# Reading a Nanobody's Interface with HPr

## The Covered Surface

The nanobody covers a patch of the phosphocarrier protein HPr built from two helices and two loops. Small alanines leave shallow ground there, a phenylalanine offers a broad nonpolar face, and several acidic residues add negative charge. The structures and binding effects described here are all computed estimates that experiments would have to confirm.

Target, HPr: MVEKNITIANPSGLHTRPAKRIVDVARAFASEITFIKEGRDGSAKNLLKLMKLGITLGNTITVRCEGEDESAALESISAALASLSE

Starting binder: QVQLQESGGGLVQAGGSLRLSCAASGTTDNINTMGWYRQAPGKEREFVATIVFGVFPVYADSVKGRFTISRDNAKNTVYLQMNSLKPEDTAVYYCAVIVQLRGPTLYWGQGTQVTVSS

In the starting model, the binder's CDR2 lay along both helices: Phe53 met the target's Asp24, Val25 and Ala28, Phe56 met Val25, Ala79 and Ala80, and Val58 met Glu75 and Ser76. CDR1 and CDR3 gathered around the target's Phe29 through Thr33, Ile98 and Pro104, while Leu106 and Trp108 reached Glu68. This design was the first baseline, the design each step had to beat.

## CDR2 and CDR3 Around Phe29

Step 1 combined p.Val58Lys + p.Pro104Trp. It ranked far worse, so the baseline stood. Val58 had rested against the target's Glu75 and Ser76, and Pro104 against Phe29 and Ala30; the model could not place either replacement with confidence. Tryptophan is much bulkier than proline, so crowding beside Phe29 may have contributed.

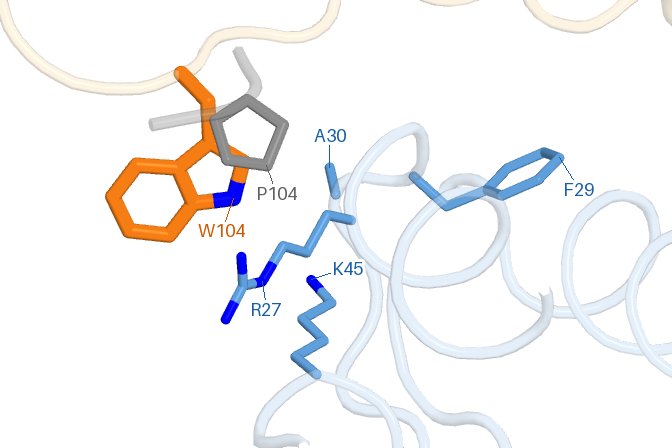
Close-up of p.Pro104Trp laid onto the earlier design's pose, with the old side chain gray, the new one orange, and the target's Arg27, Phe29, Ala30 and Lys45 blue. Each close-up shows one of several predicted models, with close polar atoms joined by dashes; the description keeps to bonds found in a majority of the models.

Step 2 brought p.Thr33Ile + p.Val52Ile + p.Ile98Phe + p.Leu106Asn. Predicted affinity fell sharply, and the baseline was kept. The whole pose shifted: Ile52 left Phe29 for Ser76, and Phe98 sat against Arg27 and Ala28. Ile33 touched Val25 and Ala28 but lost threonine's side-chain hydrogen bond to the Ala28 backbone. Leu106 had covered Glu68, whereas Asn106 made only slight contact with Arg27. The shorter, more polar asparagine probably gave up useful packing, though four mutations share the result.

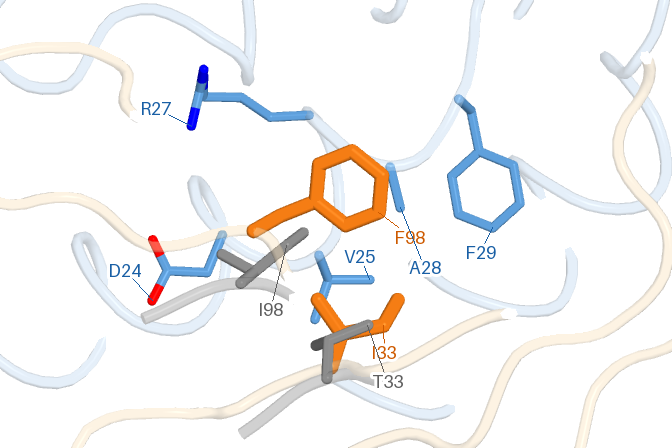
Close-up of p.Thr33Ile and p.Ile98Phe, with the old binder laid onto the new pose, near the target's Asp24, Val25, Arg27, Ala28 and Phe29.

In step 3, the mutations were p.Val52Ile + p.Phe53Asp + p.Gln100Asp + p.Leu106Pro. The variant ranked far worse and was set aside. No replacement had a trustworthy placement, so only the old contacts can guide us: Val52 on Phe29, Phe53 on Asp24, Val25 and Ala28, Gln100 hydrogen-bonded to the Arg27 backbone, and Leu106 on Glu68. Asp53 would have put a negative charge near the target's own Asp24, a likely source of repulsion.

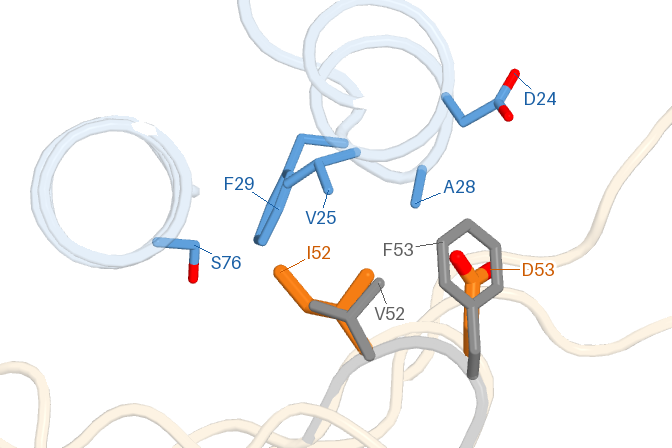
Close-up of p.Val52Ile and p.Phe53Asp laid onto the earlier design's pose, near the target's Asp24, Val25, Ala28, Phe29 and Ser76.

## CDR1 and CDR2 Beside Ala28 and Val25

Step 4 joined p.Asn32Leu + p.Val55Ile + p.Phe56Leu + p.Gly103Arg. This variant ranked better, and all four mutations passed into the new baseline. Asn32 had only grazed Ala28, while Leu32 settled against it; a nonpolar side chain plausibly suits alanine better. Ile98 also gained contact with Asp69. There were losses too: Leu56 kept just a light touch on Val25, and Thr33 lost its hydrogen bond to Ala28. Neither Ile55 nor Arg103 made steady contact, and the separate contributions are unknown.

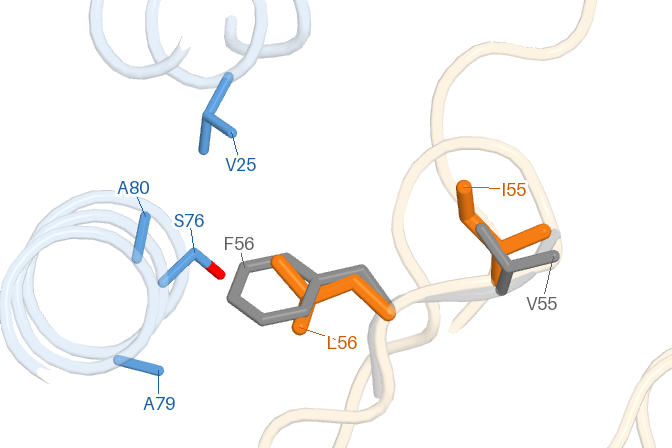
Close-up of p.Val55Ile and p.Phe56Leu near the target's Val25, Ser76, Ala79 and Ala80.

Step 5 tried p.Thr33Arg + p.Leu106His. Predicted affinity dropped by a large margin, leaving the baseline unchanged. Thr33 had lain against Phe29 and Leu106 against Glu68, but neither new side chain could be placed reliably. Arginine is long and charged, probably a poor substitute for a small threonine beside nonpolar Phe29.

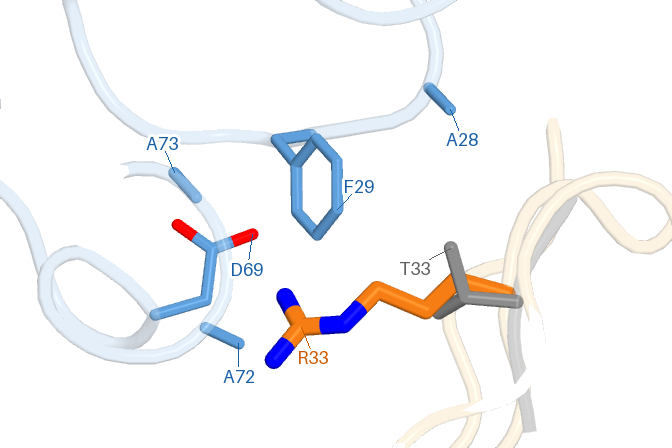
Close-up of p.Thr33Arg laid onto the earlier design's pose, near the target's Ala28, Phe29, Asp69, Ala72 and Ala73.

## CDR2 Beside Asp24

Step 6 paired p.Phe53Leu + p.Pro57Lys. Predicted affinity rose, and both mutations joined the baseline. Leu53 kept the contacts Phe53 had made with Asp24 and Ala28, and position 57 had no steady target contact before or after. The contacts therefore do not explain the gain, nor show which mutation produced it.

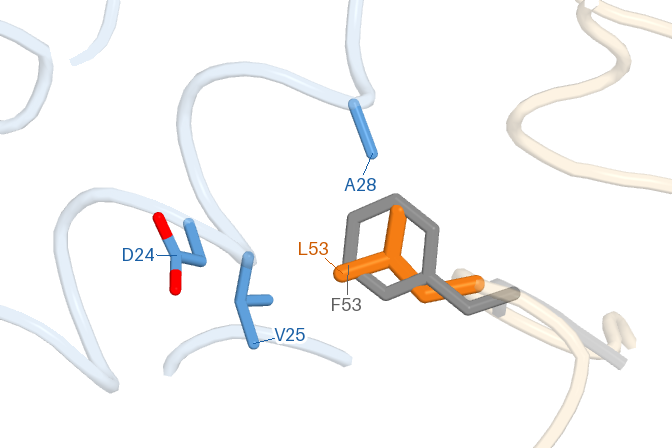
Close-up of p.Phe53Leu near the target's Asp24, Val25 and Ala28.

Step 7 introduced p.Leu53Trp + p.Pro104Trp. The pair ranked far worse, and neither mutation was retained. Yet contacts were added: Trp53 hydrogen-bonded to the Asp24 backbone while still covering Ala28, and Trp104 bonded to the Arg27 backbone and spread over Arg27, Phe29 and Ala30. Perhaps fitting two bulky aromatics cost more than those contacts returned.

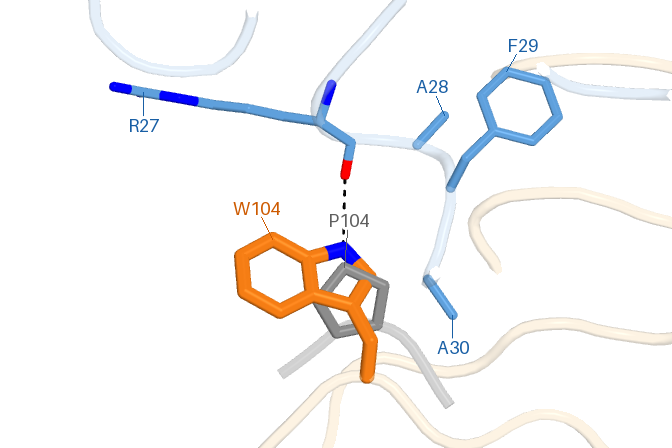
Close-up of p.Pro104Trp near the target's Arg27, Ala28, Phe29 and Ala30.

For step 8, the set was p.Thr33Tyr + p.Val52Met + p.Leu56Val + p.Val58Leu. It ranked far worse, so the baseline remained. Thr33 had touched Ala28 and Phe29, Val52 had met Phe29, Leu56 had met Val25, and Val58 had covered Glu75, Ser76 and Ala79. None of the substitutes found a dependable position. Changing side-chain size at four contact positions at once may have upset the fit.

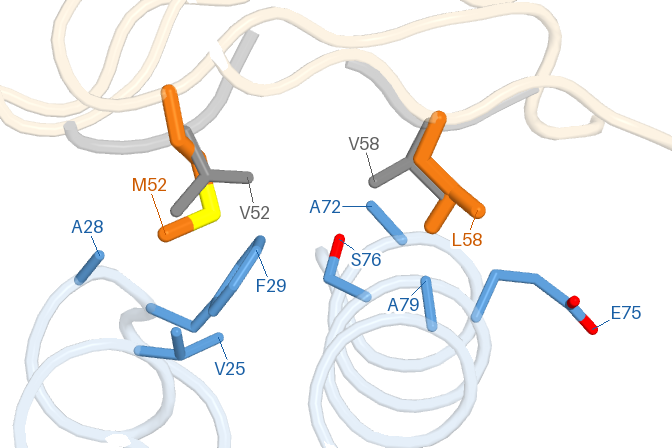
Close-up of p.Val52Met and p.Val58Leu laid onto the earlier design's pose, near the target's Val25, Ala28, Phe29, Ala72, Glu75, Ser76 and Ala79.

Step 9 carried p.Leu53Asn + p.Leu56Phe + p.Ile98Thr + p.Arg102Trp. Its rank was about level with the baseline, which was kept. Asn53 exchanged packing on Asp24 and Ala28 for a hydrogen bond to the Asp24 backbone. Thr98 likewise gave up Phe29 and Asp69 but bonded to the Ala28 backbone. Phe56 reached Val25, Ala79 and Ala80, while Trp102 made no steady contact. The new polar contacts may have offset the lost packing.

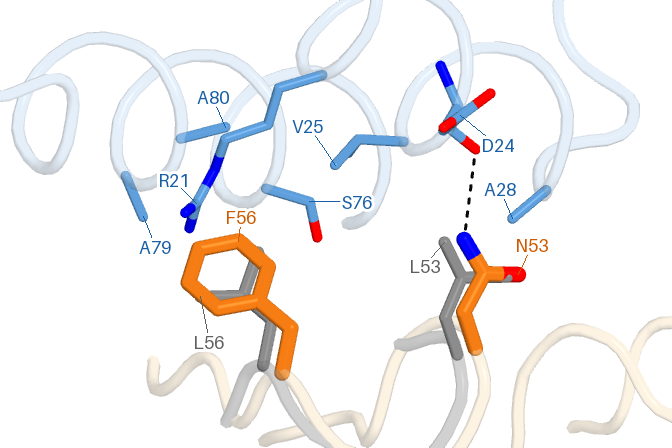
Close-up of p.Leu53Asn and p.Leu56Phe near the target's Arg21, Asp24, Val25, Ala28, Ser76, Ala79 and Ala80.

## The Rim Around Val25 and Ala28

Step 10 kept to p.Leu56Phe + p.Ile98Thr. Predicted affinity hardly moved, and the baseline held. Phe56 moved from Val25 to Ala79 and Ala80, and Thr98 made only faint contact with Ala28, Ala30 and Asp69. Elsewhere, Tyr37 gained a hydrogen bond to the Ala72 backbone as Trp108 lost its bond to Glu68. These gains and losses may roughly have cancelled.

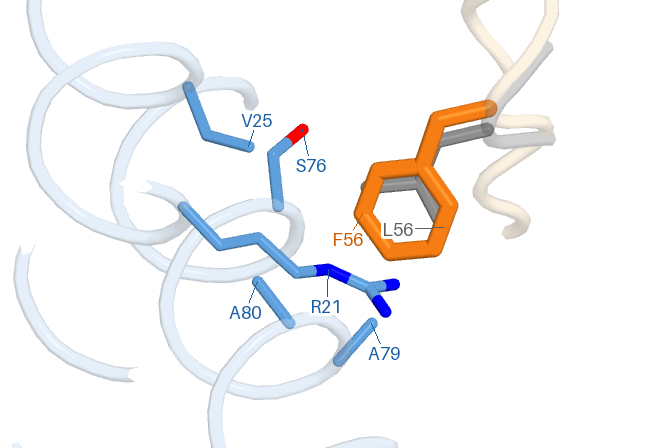
Close-up of p.Leu56Phe near the target's Arg21, Val25, Ser76, Ala79 and Ala80.

Step 11 tested p.Leu32Tyr + p.Leu56Glu. The result ranked far worse, and the baseline did not change. Tyr32 kept Ala28 and added Arg27, but Glu56 left Val25 and only skimmed Ala79. A charged side chain was probably a poor match for that nonpolar ground, though Tyr32 may also have played a part.

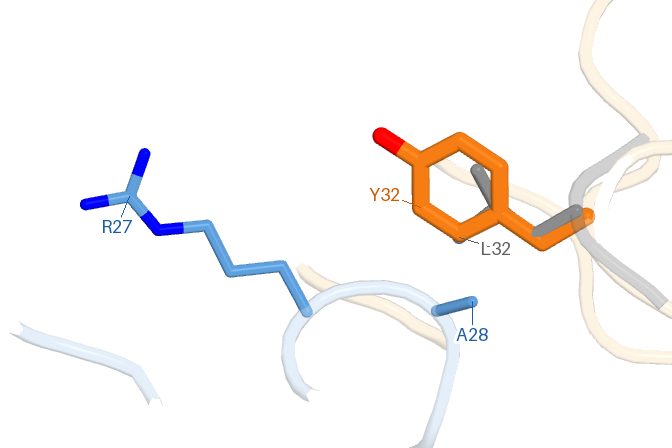
Close-up of p.Leu32Tyr near the target's Arg27 and Ala28.

Step 12 put together p.Leu53Ile + p.Pro104Lys. It came out about even, so the baseline stayed. Ile53 lost steady contact with the target, while neighboring Ile55 took up Asp24 and Val25, and Leu56 added Ala79. Lys104 hydrogen-bonded to the Arg27 backbone and lay along Arg27, Ala28, Phe29 and Ala30. It also came close to the target's Lys45, where like charges may have offset some of the benefit.

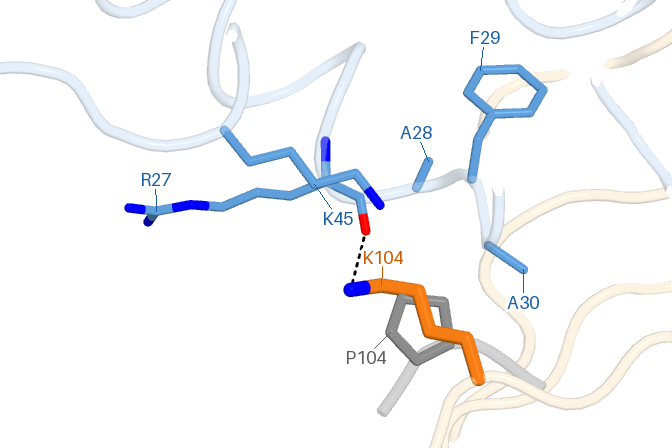
Close-up of p.Pro104Lys near the target's Arg27, Ala28, Phe29, Ala30 and Lys45.

## CDR1 and CDR3 at Phe29 and Asp69

Step 13 united p.Thr33Tyr + p.Ile98Phe. Predicted affinity fell heavily, and the baseline was retained. Tyr33 covered Ala28, Phe29 and Asp69 and hydrogen-bonded to Asp69; Phe98 covered Ala28, Phe29 and Ala30. Pro104, however, lost Phe29. Two large aromatics may have crowded it out.

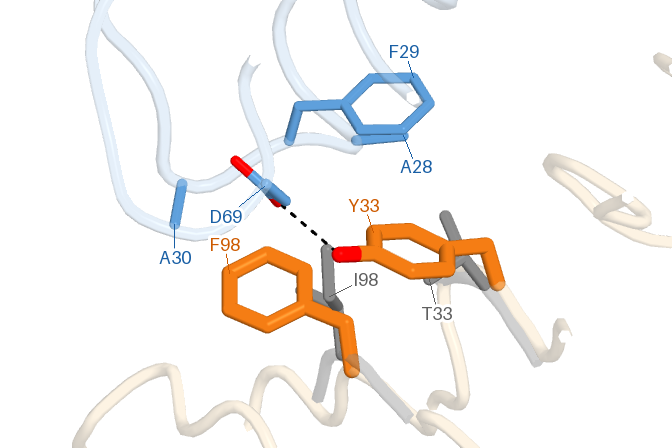
Close-up of p.Thr33Tyr and p.Ile98Phe near the target's Ala28, Phe29, Ala30 and Asp69.

Step 14 held p.Thr33Asp + p.Ile98Phe. It, too, ranked far worse and left the baseline alone. Thr33 had met Ala28 and Phe29, and Ile98 had met Phe29 and Asp69, but the model gave no reliable position for either replacement. Asp33 would have set a charge beside nonpolar Ala28 and Phe29, a probable mismatch.

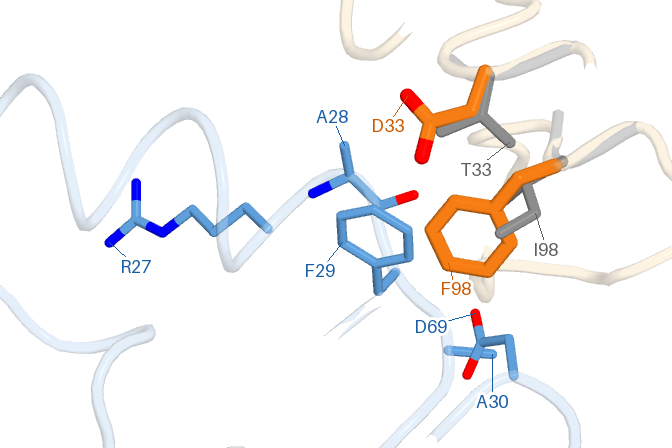
Close-up of p.Thr33Asp and p.Ile98Phe laid onto the earlier design's pose, near the target's Arg27, Ala28, Phe29, Ala30 and Asp69.

Step 15 applied p.Leu32His + p.Leu53Ala + p.Leu56Ile + p.Ile98Leu. The variant ranked far worse and was dropped. The baseline's Leu32 touched Ala28, Leu53 touched Asp24 and Ala28, Leu56 touched Val25, and Ile98 touched Phe29 and Asp69. All four new placements were uncertain. Alanine's small side chain probably left less to pack at position 53, but the other changes cannot be separated from it.

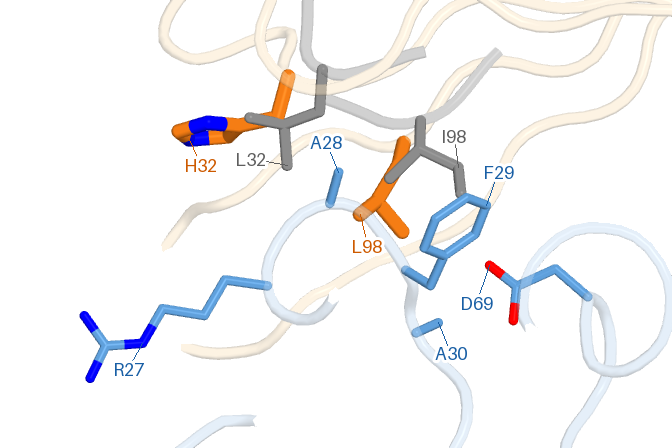
Close-up of p.Leu32His and p.Ile98Leu near the target's Arg27, Ala28, Phe29, Ala30 and Asp69.

Step 16 used p.Leu32Ile + p.Leu53Phe. Predicted affinity again fell far below the baseline, which was unchanged. Ile32 still met Ala28, and Phe53 still met Asp24 and Ala28; the only listed loss was Thr33's contact with Ala28. That seems too little to explain so large a drop.

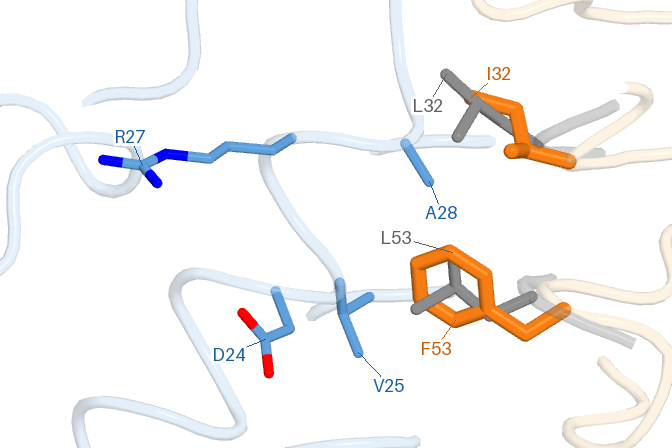
Close-up of p.Leu32Ile and p.Leu53Phe near the target's Asp24, Val25, Arg27 and Ala28.

## The Completed Interface

The best design was the baseline set at step 6, carrying the mutations from steps 4 and 6. It ranked far better than the starting binder, and its interface was modelled with confidence.

Final binder: QVQLQESGGGLVQAGGSLRLSCAASGTTDNILTMGWYRQAPGKEREFVATIVLGILKVYADSVKGRFTISRDNAKNTVYLQMNSLKPEDTAVYYCAVIVQLRRPTLYWGQGTQVTVSS

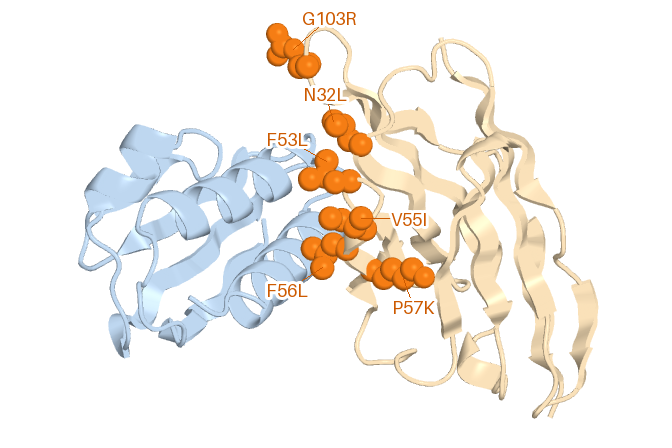
The whole final complex, with the target pale blue, the binder pale orange, and the side chains that differ from the start shown as orange spheres.

## What This Surface Wants from a Binder

The predictions favor a snug, mostly nonpolar binder surface. Around the target's Phe29, they favor keeping Thr33, Val52 and Ile98: every set that changed Thr33 or Val52 ranked far worse, as did those with Phe98 or Leu98, whereas Thr98 was tolerated. Beside Ala28 and Val25, Leu32 and Leu56 belonged to the best design, and Phe56 was also accepted.

Next to Asp24, position 53 favored a medium-sized side chain. Leucine did best, asparagine and isoleucine held level in their sets, and aspartate is a poor bet so near an acidic residue. Val58 along Glu75 and Leu106 on Glu68 also look worth keeping, since every set that replaced either ranked far worse. At position 104, proline or lysine appeared safer than tryptophan.

The broad cautions are against charge at positions 33 and 56 and against adding bulky aromatics around Phe29, even when they bring new contacts. Since mutations were always tested in groups, these remain leanings about each position, not proof.